The target is a type II toxin-antitoxin system VapC family toxin from Archaea, and the binder is a nanobody.

Target sequence: MTCFIDTSMFVAAYNKKDKYHSDANKILSDAFEGEYGTIYTSDYILNETITLILKRMKNVKIAKQLGNAILSSPRINLVVIDTRIVLNAYTTFIKKSYLFDSFTDYTSYEMTKEYNIEHLLSYDSDFDKVDVNRVY

Starting nanobody: QVQLQESGGGLVQAGGSLRLSCAASGSGFGIYVVGWYRQAPGKEREFVAAITGDGVTEYADSVKGRFTISRDNAKNTVYLQMNSLKPEDTAVYYCAVGLALGGDMAYWGQGTQVTVSS

Backbone model:
């Protein structure tokens, strides 16, 4: 089993004011305990997540906690998005620009194919437009 | 599932000390924030102290300077050293884990009774 965690799930789990906080906290904790198998995320997700927490929540302490969790956890496989995935994501964006609102989402979609991701842990319903198994 | 087991509770005279332990089963719990909470009879559960995986601590104002939280990641154990105990500290003490400092907790222990007599 494999899973991928996106920005929306990380933010919900670490922002107690998020309407999904309790659910996300449980889903991610279960993921760390192996419920969804091997955990993947990406440096694009890290970038987007930290930036959003700094700008939206204005909470450096939470940004540091989440950054440390992603960068230091032996349970998270942090993938550096390479040129091949970037080019595939851009090709998908050009052909189907209606799918997602961010380039990060296109890279996450390509990651789901590249790593045969069985569970996408995400609150972003745009992924319901593609063939992924979203856990929310 | 994380299984959490508290120990070290008991009866102590005011001014005394106790050390609570919280042991976690399963894989290492260095990703989690570990918190101590307490609930006195007829009151809501309240926050006592928490420690992040990398050692950042937070305390309730009522225990600052008297209680110290620490963790030993090699043993998957968190400790609460409680000094200068007061009758008002009497409660069931719960260990819990979650992801964010100040956030919700995902797994809870069964609790250990601390009773401080005057």
């Amino acid at each position: 089993m494999t899973c991928f965690i996106d920005t929306s799930m990380f933010v919900a789990a670490y922002n107690k004011k998020d309407k999904y906080h309790s659910d996300a906290n449980k889903i991610l904790s279960d993921a760390f305990e192996g419920e969804y198998g091997t955990i993947y995320t990406s440096d694009y997700i890290l970038n987007e997540t930290i930036t959003l927490i700094l700008k939206r929540m204005k909470n450096v302490k939470i940004a540091k906690q989440l950054g440390n969790a992603i960068l230091s956890s032996p349970r998270i496989n942090l993938v550096v998005i390479d040129t091949r995935i970037v080019l595939n994501a851009y090709t998908t964006f050009i052909k189907k620009s209606y799918l997602f609102d961010s380039f990060t989402d296109y890279t996450s979609y390509e990651m789901t194919k590249e790593y045969n991701i069985e569970h996408l842990l995400s609150y972003d319903s745009d992924f319901d437009k593609v063939d992924v198994n979203r856990v929310y | 599932q994380v299984q959490l087991q508290e120990s070290g509770g008991g009866l102590v005279q005011a001014g005394g000390s106790l050390r609570l332990s919280c042991a976690a089963s399963g894989s290492g719990f260095g990703i989690y924030v570990v918190g101590w909470y307490r609930q006195a009879p007829g009151k809501e559960r309240e926050f006592v102290a928490a420690i992040t995986g990398d050692g950042v601590t937070e305390y309730a104002d009522s225990v600052k300077g008297r209680f110290t939280i620490s963790r030993d990641n090699a043993k998957n154990t968190v400790y609460l050293q409680m000094n200068s105990l007061k009758p008002e500290d009497t409660a069931v003490y719960y260990c819990a884990v979650g992801l964010a400092l100040g956030g919700d907790m995902a797994y809870w222990g069964q609790g250990t009774q601390v009773t401080v007599s005057s």

Every structure, contact and outcome below comes from computer prediction; nothing here has been measured in a lab. Numbering simply counts along each chain as shown, not by an antibody scheme.

### Trial 1: Thr52 to Tyr, Asp54 to Gln

Made together on the starting design, these two CDR2 substitutions are predicted to be deleterious, so the starting design remains the incumbent. Beforehand, the binder's Thr52 only grazes the target's Gln65, and its Asp54 only grazes the target's Asn68. Afterwards, neither new side chain can be placed reliably in the model. Tyr is much larger than Thr, so crowding is a possible cause, but the pair was changed together and the blame can't be divided.

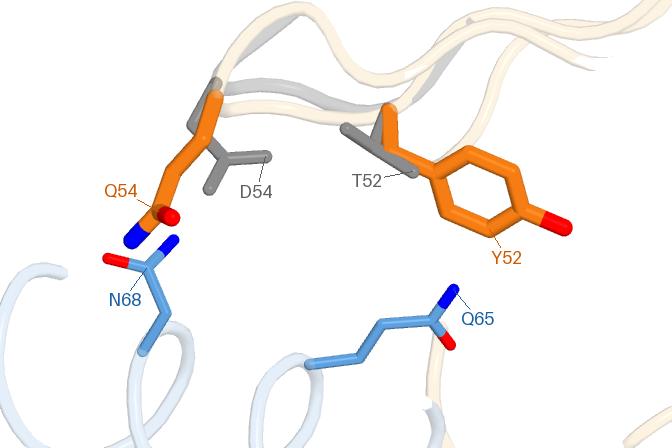
Close-up of Thr52 to Tyr and Asp54 to Gln laid onto the earlier design's pose, with the old side chains gray, the new ones orange and the target's Gln65 and Asn68 blue. Each close-up shows one of several predicted models, with close polar atoms joined by dashes; the description keeps to bonds found in a majority of the models.

### Trial 2: Gly98 to Pro

This single CDR3 substitution strongly diminishes predicted binding, and the incumbent stays. Gly98 makes only a slight contact with the target's Asn25, and Pro98 has no dependable position in the prediction. So little contact is at stake that its loss can't account for such a large drop. A plausible reading is that the loop needs glycine's flexibility here, which proline's rigid ring removes.

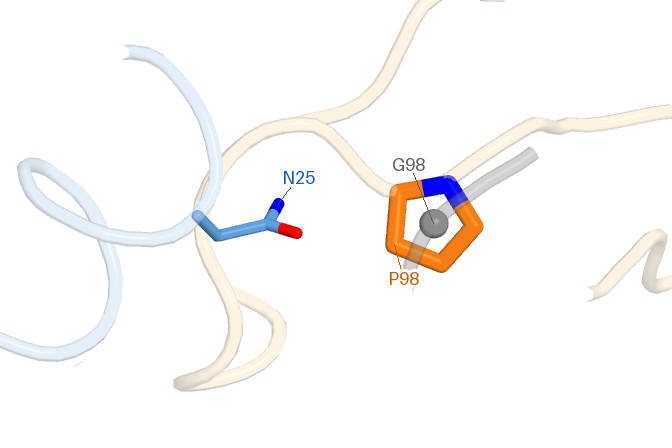
Close-up of Gly98 to Pro laid onto the earlier design's pose, with the target's Asn25.

### Trial 3: Gly26 to Ser

Predicted binding is improved by this CDR1 substitution, and Ser26 is carried forward in the new incumbent. Gly26 has no lasting contact with the target. Ser26 forms a hydrogen bond to the target's Glu33, a helix residue that the binder's Tyr32 also hydrogen-bonds. The likely reason is simple: serine brings a small polar group to a spot facing a charged, hydrogen-bonding partner, where glycine has no side chain to offer.

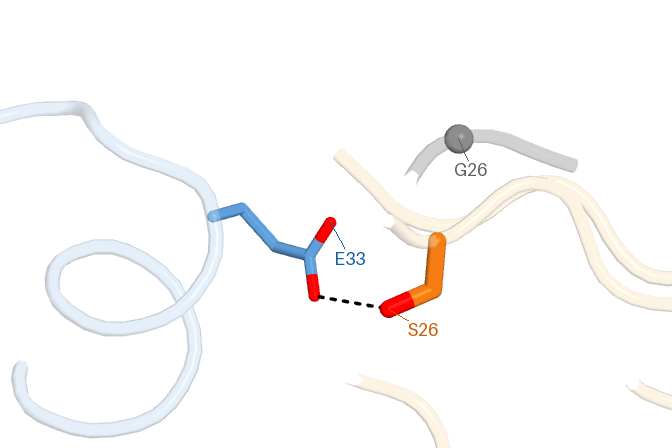
Close-up of Gly26 to Ser, with the target's Glu33.

### Trial 4: Ser26 to Tyr

The same position is tried again with a much bigger residue, and the variant is inferior to the incumbent by the score. Ser26 stays. The hydrogen bond to the target's Glu33 disappears, and Tyr26 merely brushes against that residue. Tyrosine also carries a hydroxyl, so polarity alone doesn't settle the matter; its bulk probably prevents it from taking serine's place.

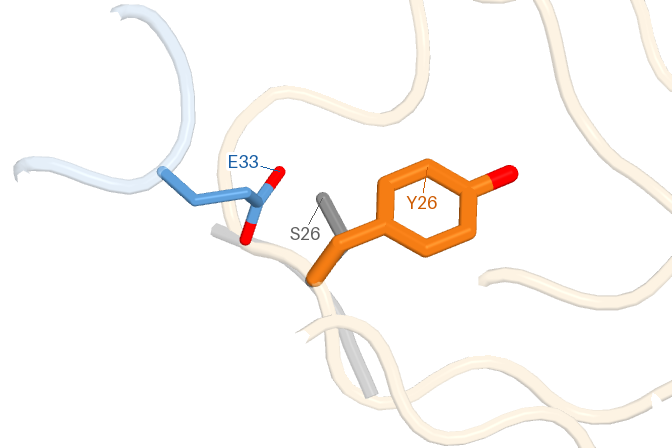
Close-up of Ser26 to Tyr, with the target's Glu33.

### Trial 5: Gly98 to Thr, Leu99 to Met, Ala100 to Phe, Tyr107 to Gln

This set of four CDR3 substitutions underperforms the incumbent in silico by a wide margin and is dropped. In the incumbent, Leu99 packs against the target's Tyr14, Leu28 and Phe32, and its backbone hydrogen-bonds to Asn25. Ala100 packs against Tyr14, while Tyr107 packs against Ser29 and hydrogen-bonds to Asp30. Gly98 contributes only a light touch on Asn25. None of the four replacements is placed with confidence. Phenylalanine is far larger than alanine and may not fit beside Tyr14, but with four changes at once no single one can be held responsible.

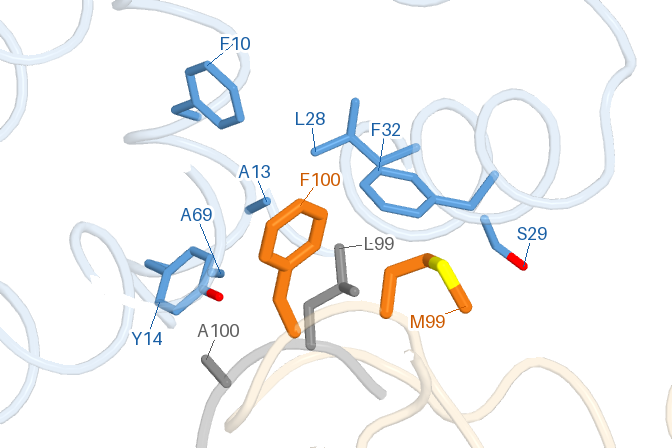
Close-up of Leu99 to Met and Ala100 to Phe, with target residues including Tyr14, Leu28 and Phe32.

### Trial 6: Tyr32 to Leu, Leu99 to Phe

One substitution in CDR1 and one in CDR3 together are predicted to be strongly deleterious, leaving the incumbent in place. Tyr32 does several jobs: its side chain hydrogen-bonds to the backbone of the target's Ser29 and to Glu33, and it packs against both residues. Leu99 fills the greasy area formed by Tyr14, Leu28 and Phe32. Neither Leu32 nor Phe99 has a trustworthy placement. Leucine can't replace tyrosine's side-chain hydrogen bonds, which probably contributes, though the share due to Phe99 is unknown.

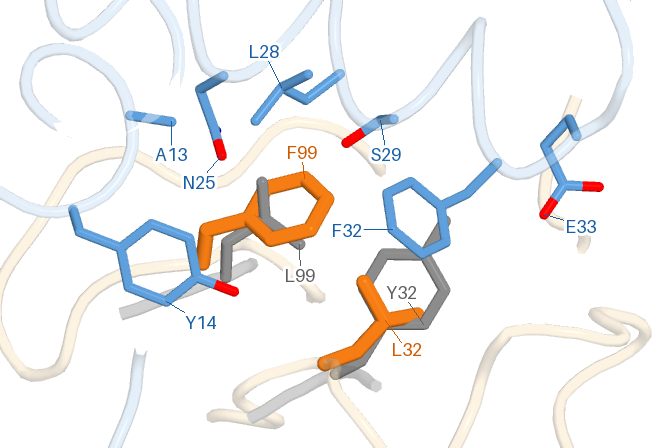
Close-up of Leu99 to Phe and Tyr32 to Leu, with target residues including Tyr14, Leu28, Phe32 and Glu33.

### Trial 7: Ile31 to Tyr, Ala106 to His

With these substitutions in CDR1 and CDR3, predicted binding is greatly reduced, and neither is kept. Ile31 packs against the target's Phe32 and Ala69, and Ala106 packs against Asn25 and Lys26. Both replacements are larger than the originals, and the model can't position either one securely. Lack of room is a reasonable guess, but the two effects aren't separated.

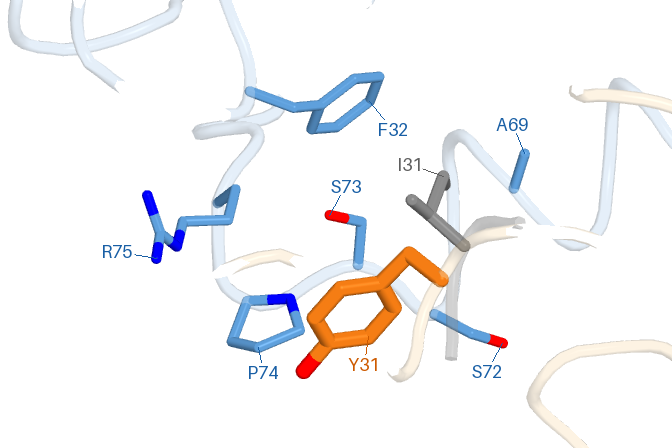
Close-up of Ile31 to Tyr, with target residues including Phe32, Ala69 and Arg75.

### Trial 8: Tyr32 to Phe, Val33 to Ala

This CDR1 pair is predicted to be deleterious, though less severely than the previous set, and the incumbent stands. Phe32 still packs against the target's Ser29 and Glu33, but both of tyrosine's side-chain hydrogen bonds are gone. Val33's faint contact with Gln65 is lost as well. The backbones of the binder's Ser27 and Gly28 gain hydrogen bonds to Glu33, evidently without making up the difference. The missing hydroxyl of Tyr32 is the likelier cause, although Ala33 can't be ruled out.

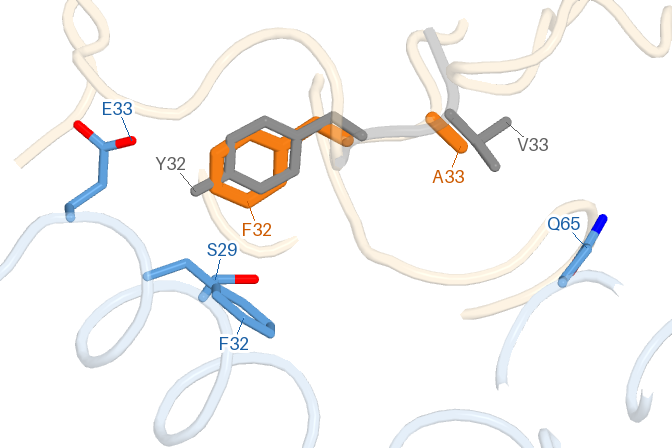
Close-up of Tyr32 to Phe and Val33 to Ala, with the target's Ser29, Phe32, Glu33 and Gln65.

### Trial 9: Thr52 to Val

Alone in CDR2, this substitution markedly diminishes predicted binding, so Thr52 stays. Valine is close to threonine in size but has no hydroxyl, which hints that something polar is preferred here. The contacts don't explain the size of the drop, however: Thr52 barely reaches the target's Gln65, and Val52 simply has no reliable position.

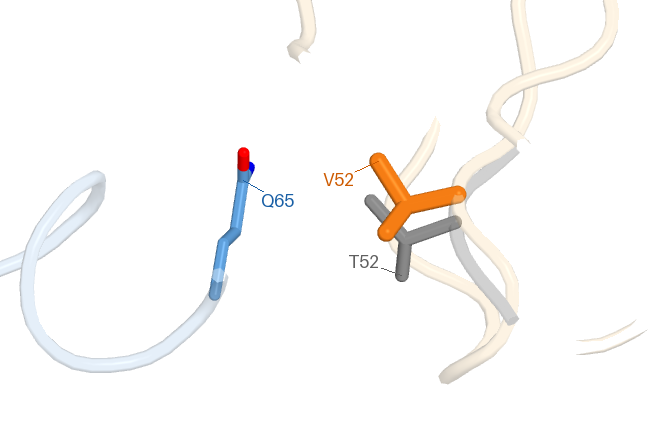
Close-up of Thr52 to Val, with the target's Gln65.

### Trial 10: Asp104 to Tyr

This lone CDR3 substitution is far inferior to the incumbent by the score and is rejected. Asp104 is one of the busiest binder residues. It forms a salt bridge with the target's Lys16, hydrogen-bonds to Ser22 and packs against His21, while its backbone hydrogen-bonds to His21 and Asn25. Tyr104 can't be placed with any certainty. Tyrosine is bulkier and lacks the negative charge that pairs with Lys16, which probably explains much of the loss.

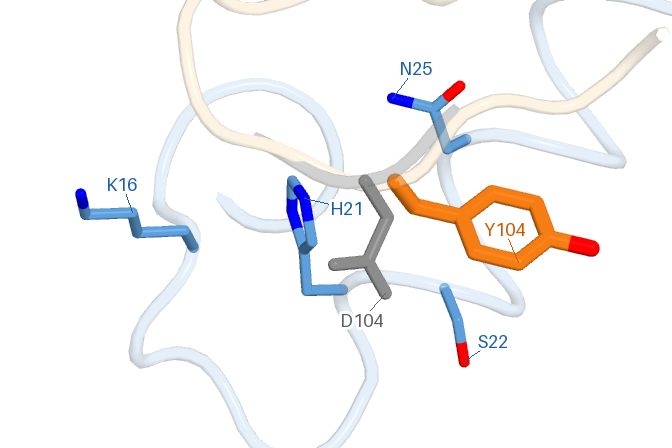
Close-up of Asp104 to Tyr, with the target's Lys16, His21, Ser22 and Asn25.

### Trial 11: Gly28 to Ser, Leu101 to Met

This combination of a CDR1 and a CDR3 substitution outperforms the incumbent in silico, and both changes are carried forward. Gly28 has no stable contact with the target, whereas the side chain of Ser28 hydrogen-bonds to the backbone of Phe32. Met101 keeps the backbone hydrogen bond to Gln65 that Leu101 already made. Elsewhere, Ser27 gains a backbone hydrogen bond to Glu33 and Leu99 loses its own to Asn25. The new serine contact is the most visible gain, but the pair isn't split, so credit stays shared.

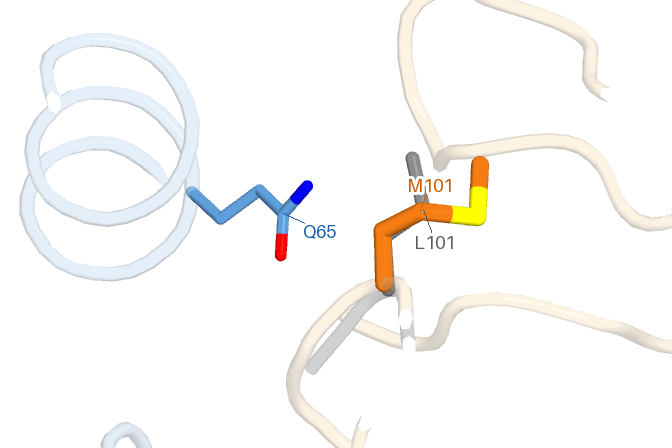
Close-up of Leu101 to Met, with the target's Gln65.

### Trial 12: Ile31 to Lys, Tyr32 to Phe, Leu99 to Phe, Ala100 to Phe

Two CDR1 and two CDR3 substitutions arrive together, and predicted binding falls sharply; none is kept. They replace Ile31 against the target's Phe32 and Ala69, Tyr32 with its bonds to Ser29 and Glu33, Leu99 against Tyr14, Leu28 and Phe32, and Ala100 against Tyr14. No replacement has a dependable position. Lys31 would bring a charge to a nonpolar spot, a likely handicap, but the trial can't rank the four.

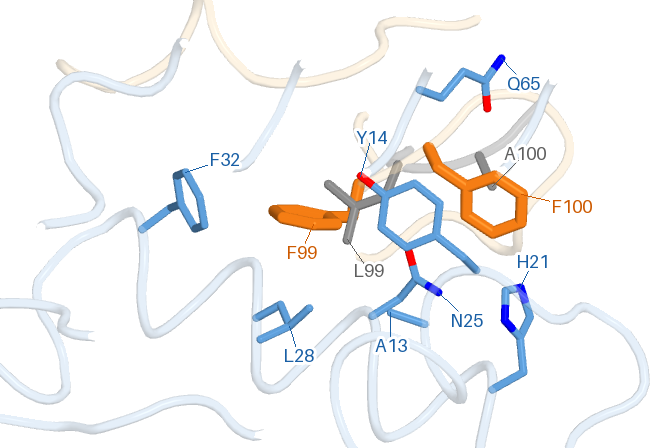
Close-up of Leu99 to Phe and Ala100 to Phe, with target residues including Tyr14, Leu28, Phe32 and Gln65.

### Trial 13: Tyr32 to Val, Glu58 to Lys, Leu99 to Ile, Asp104 to Tyr

This four-part set, spread over all three CDRs, is predicted to be highly deleterious, and the incumbent is unchanged. Glu58 has no steady contact to lose, but the other three do: Tyr32 at Ser29 and Glu33, Leu99 in the greasy patch, and Asp104 at His21, Ser22 and Asn25. All four new residues are poorly placed. Asp104 to Tyr was already very costly alone in trial 10, so it probably accounts for part of the damage; the rest can't be assigned.

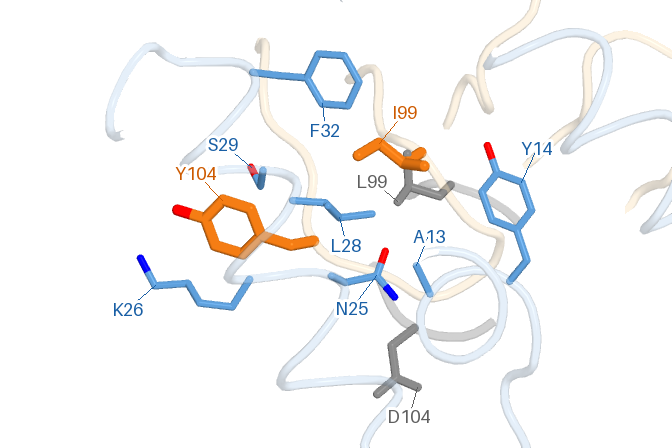
Close-up of Leu99 to Ile and Asp104 to Tyr, with target residues including Tyr14, Asn25, Leu28 and Phe32.

### Trial 14: Tyr32 to Leu, Tyr107 to His

Replacing one tyrosine in CDR1 and another in CDR3 gives a variant predicted to bind far less well than the incumbent, which is retained. Leu32 has no lasting contact with the target. Tyr107 packs against Ser29 and Glu33 and hydrogen-bonds to Asp30, while His107 only skims Ser29 and Asp30. Asp104 regains a salt bridge with Lys16, yet that doesn't rescue the design. The loss of two large aromatic side chains with hydroxyls fits the result, without showing which matters more.

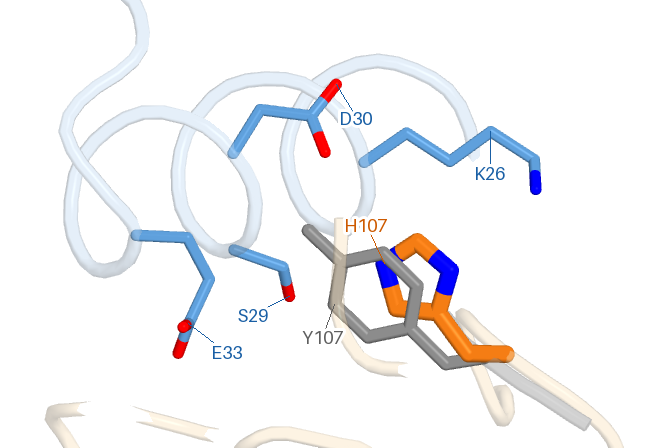
Close-up of Tyr107 to His, with the target's Lys26, Ser29, Asp30 and Glu33.

### Trial 15: Ile31 to Val

Predicted binding is essentially unchanged by this CDR1 substitution, and the incumbent keeps Ile31. Val31 packs against the same target residues, Phe32 and Ala69. Leu99 regains its backbone hydrogen bond to Asn25, and Ala106 packs against Asn25, with no clear benefit. Valine is only slightly smaller than isoleucine and equally nonpolar, which likely explains why the swap is tolerated.

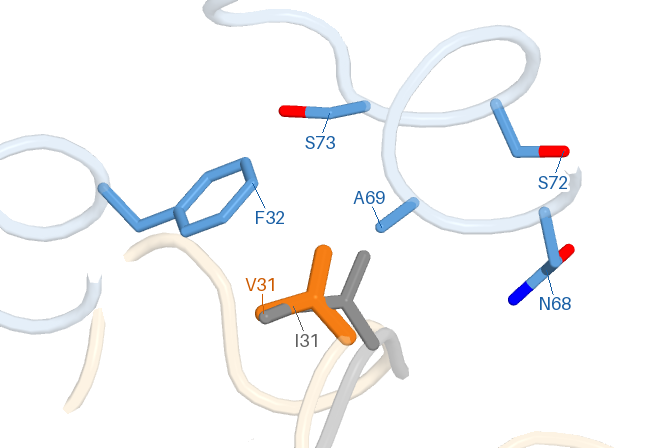
Close-up of Ile31 to Val, with target residues including Phe32, Asn68 and Ala69.

### Trial 16: Ile31 to Val, Thr52 to Ser, Asp54 to Leu, Val56 to Asp

Valine at 31 returns with three CDR2 substitutions, and the set is predicted to be beneficial. All four are carried forward. Val31 holds its packing on Phe32 and Ala69. Ser52 now packs against the target's Gln65, Leu54 packs against Lys64 and Asn68, and Asp56 comes close to Lys61 and Gln65. Since Val31 alone was neutral in trial 15, the gain probably depends on the CDR2 changes, which together give that loop a firmer hold on the helix. Which of them matters most remains open.

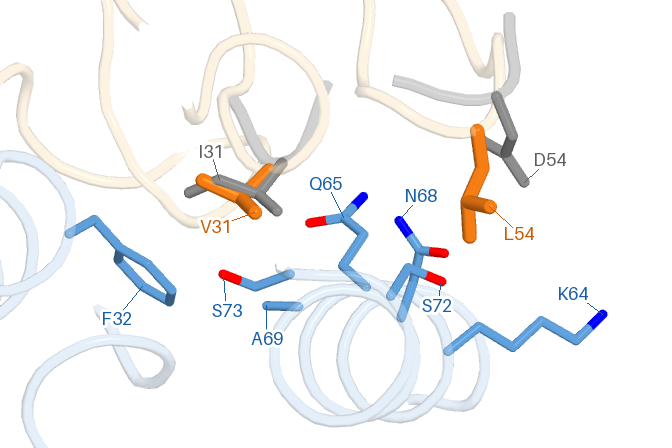
Close-up of Ile31 to Val and Asp54 to Leu, with target residues including Phe32, Lys64, Gln65 and Asn68.

### Trial 17: Ala106 to Ser

This CDR3 substitution is predicted to be neutral, so the incumbent keeps Ala106. Ser106 gains hydrogen bonds to the target's Asn25 and Ser29. In exchange, the packing of Ala106 on Lys26 is lost, as is that of Tyr32 on Ser29. The gains and losses may roughly cancel.

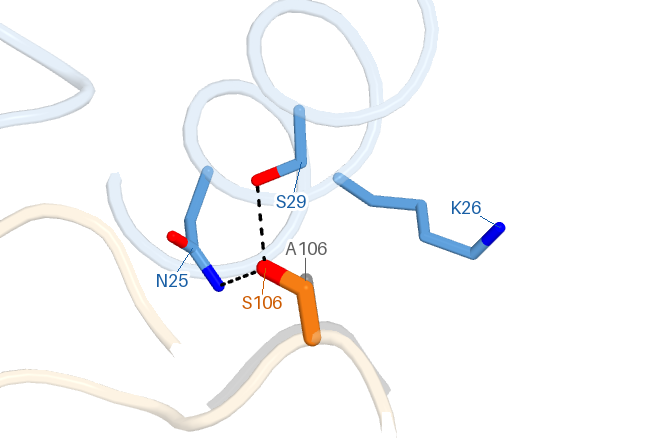
Close-up of Ala106 to Ser, with the target's Asn25, Lys26 and Ser29.

### The best design

The overall best is the incumbent from trial 16, predicted to be far superior to the starting design. It carries Gly26 to Ser, Gly28 to Ser, Ile31 to Val, Thr52 to Ser, Asp54 to Leu, Val56 to Asp and Leu101 to Met.

Final nanobody: QVQLQESGGGLVQAGGSLRLSCAASSSSFGVYVVGWYRQAPGKEREFVAAISGLGDTEYADSVKGRFTISRDNAKNTVYLQMNSLKPEDTAVYYCAVGLAMGGDMAYWGQGTQVTVSS

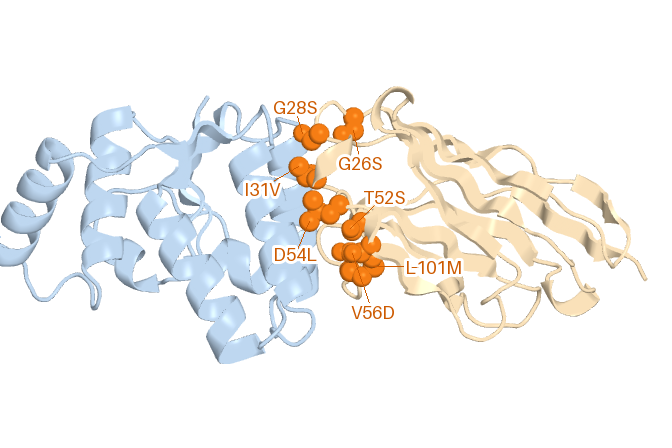
The whole final complex, with the target pale blue, the binder pale orange and the side chains that differ from the start shown as orange spheres.

### What this target wants from a binder

The predictions favor a CDR1 that combines small polar residues with one tyrosine. Serine at 26 suits Glu33, and bulky tyrosine there does not. Serine at 28 looks helpful, though it was tested only alongside Met101. Position 31 wants a modest nonpolar side chain against Phe32 and Ala69: isoleucine and valine score alike, while tyrosine and lysine appear only in failing combinations. Tyr32 is best left alone, since every set replacing it scores worse, although it was never changed by itself.

In CDR3, the clearest advice is to keep Asp104, with its acidic side chain near His21 and Ser22, and to avoid proline at 98. Leu99 against Tyr14, Leu28 and Phe32, small Ala100 beside Tyr14, and Tyr107 near Ser29 and Asp30 also look worth keeping, but the evidence comes from grouped substitutions. Position 106 accepts alanine or serine; histidine appears only in a losing pair. Methionine is acceptable at 101, where the contact comes from the backbone.

In CDR2, valine at 52 is predicted to be costly, while serine belongs to a successful set. That set also favors leucine at 54, near Lys64 and Asn68, and aspartate at 56, near Lys61, but their separate contributions are unknown. Overall, the predictions favor small polar groups near Glu33, compact nonpolar ones around Phe32, and caution with added bulk.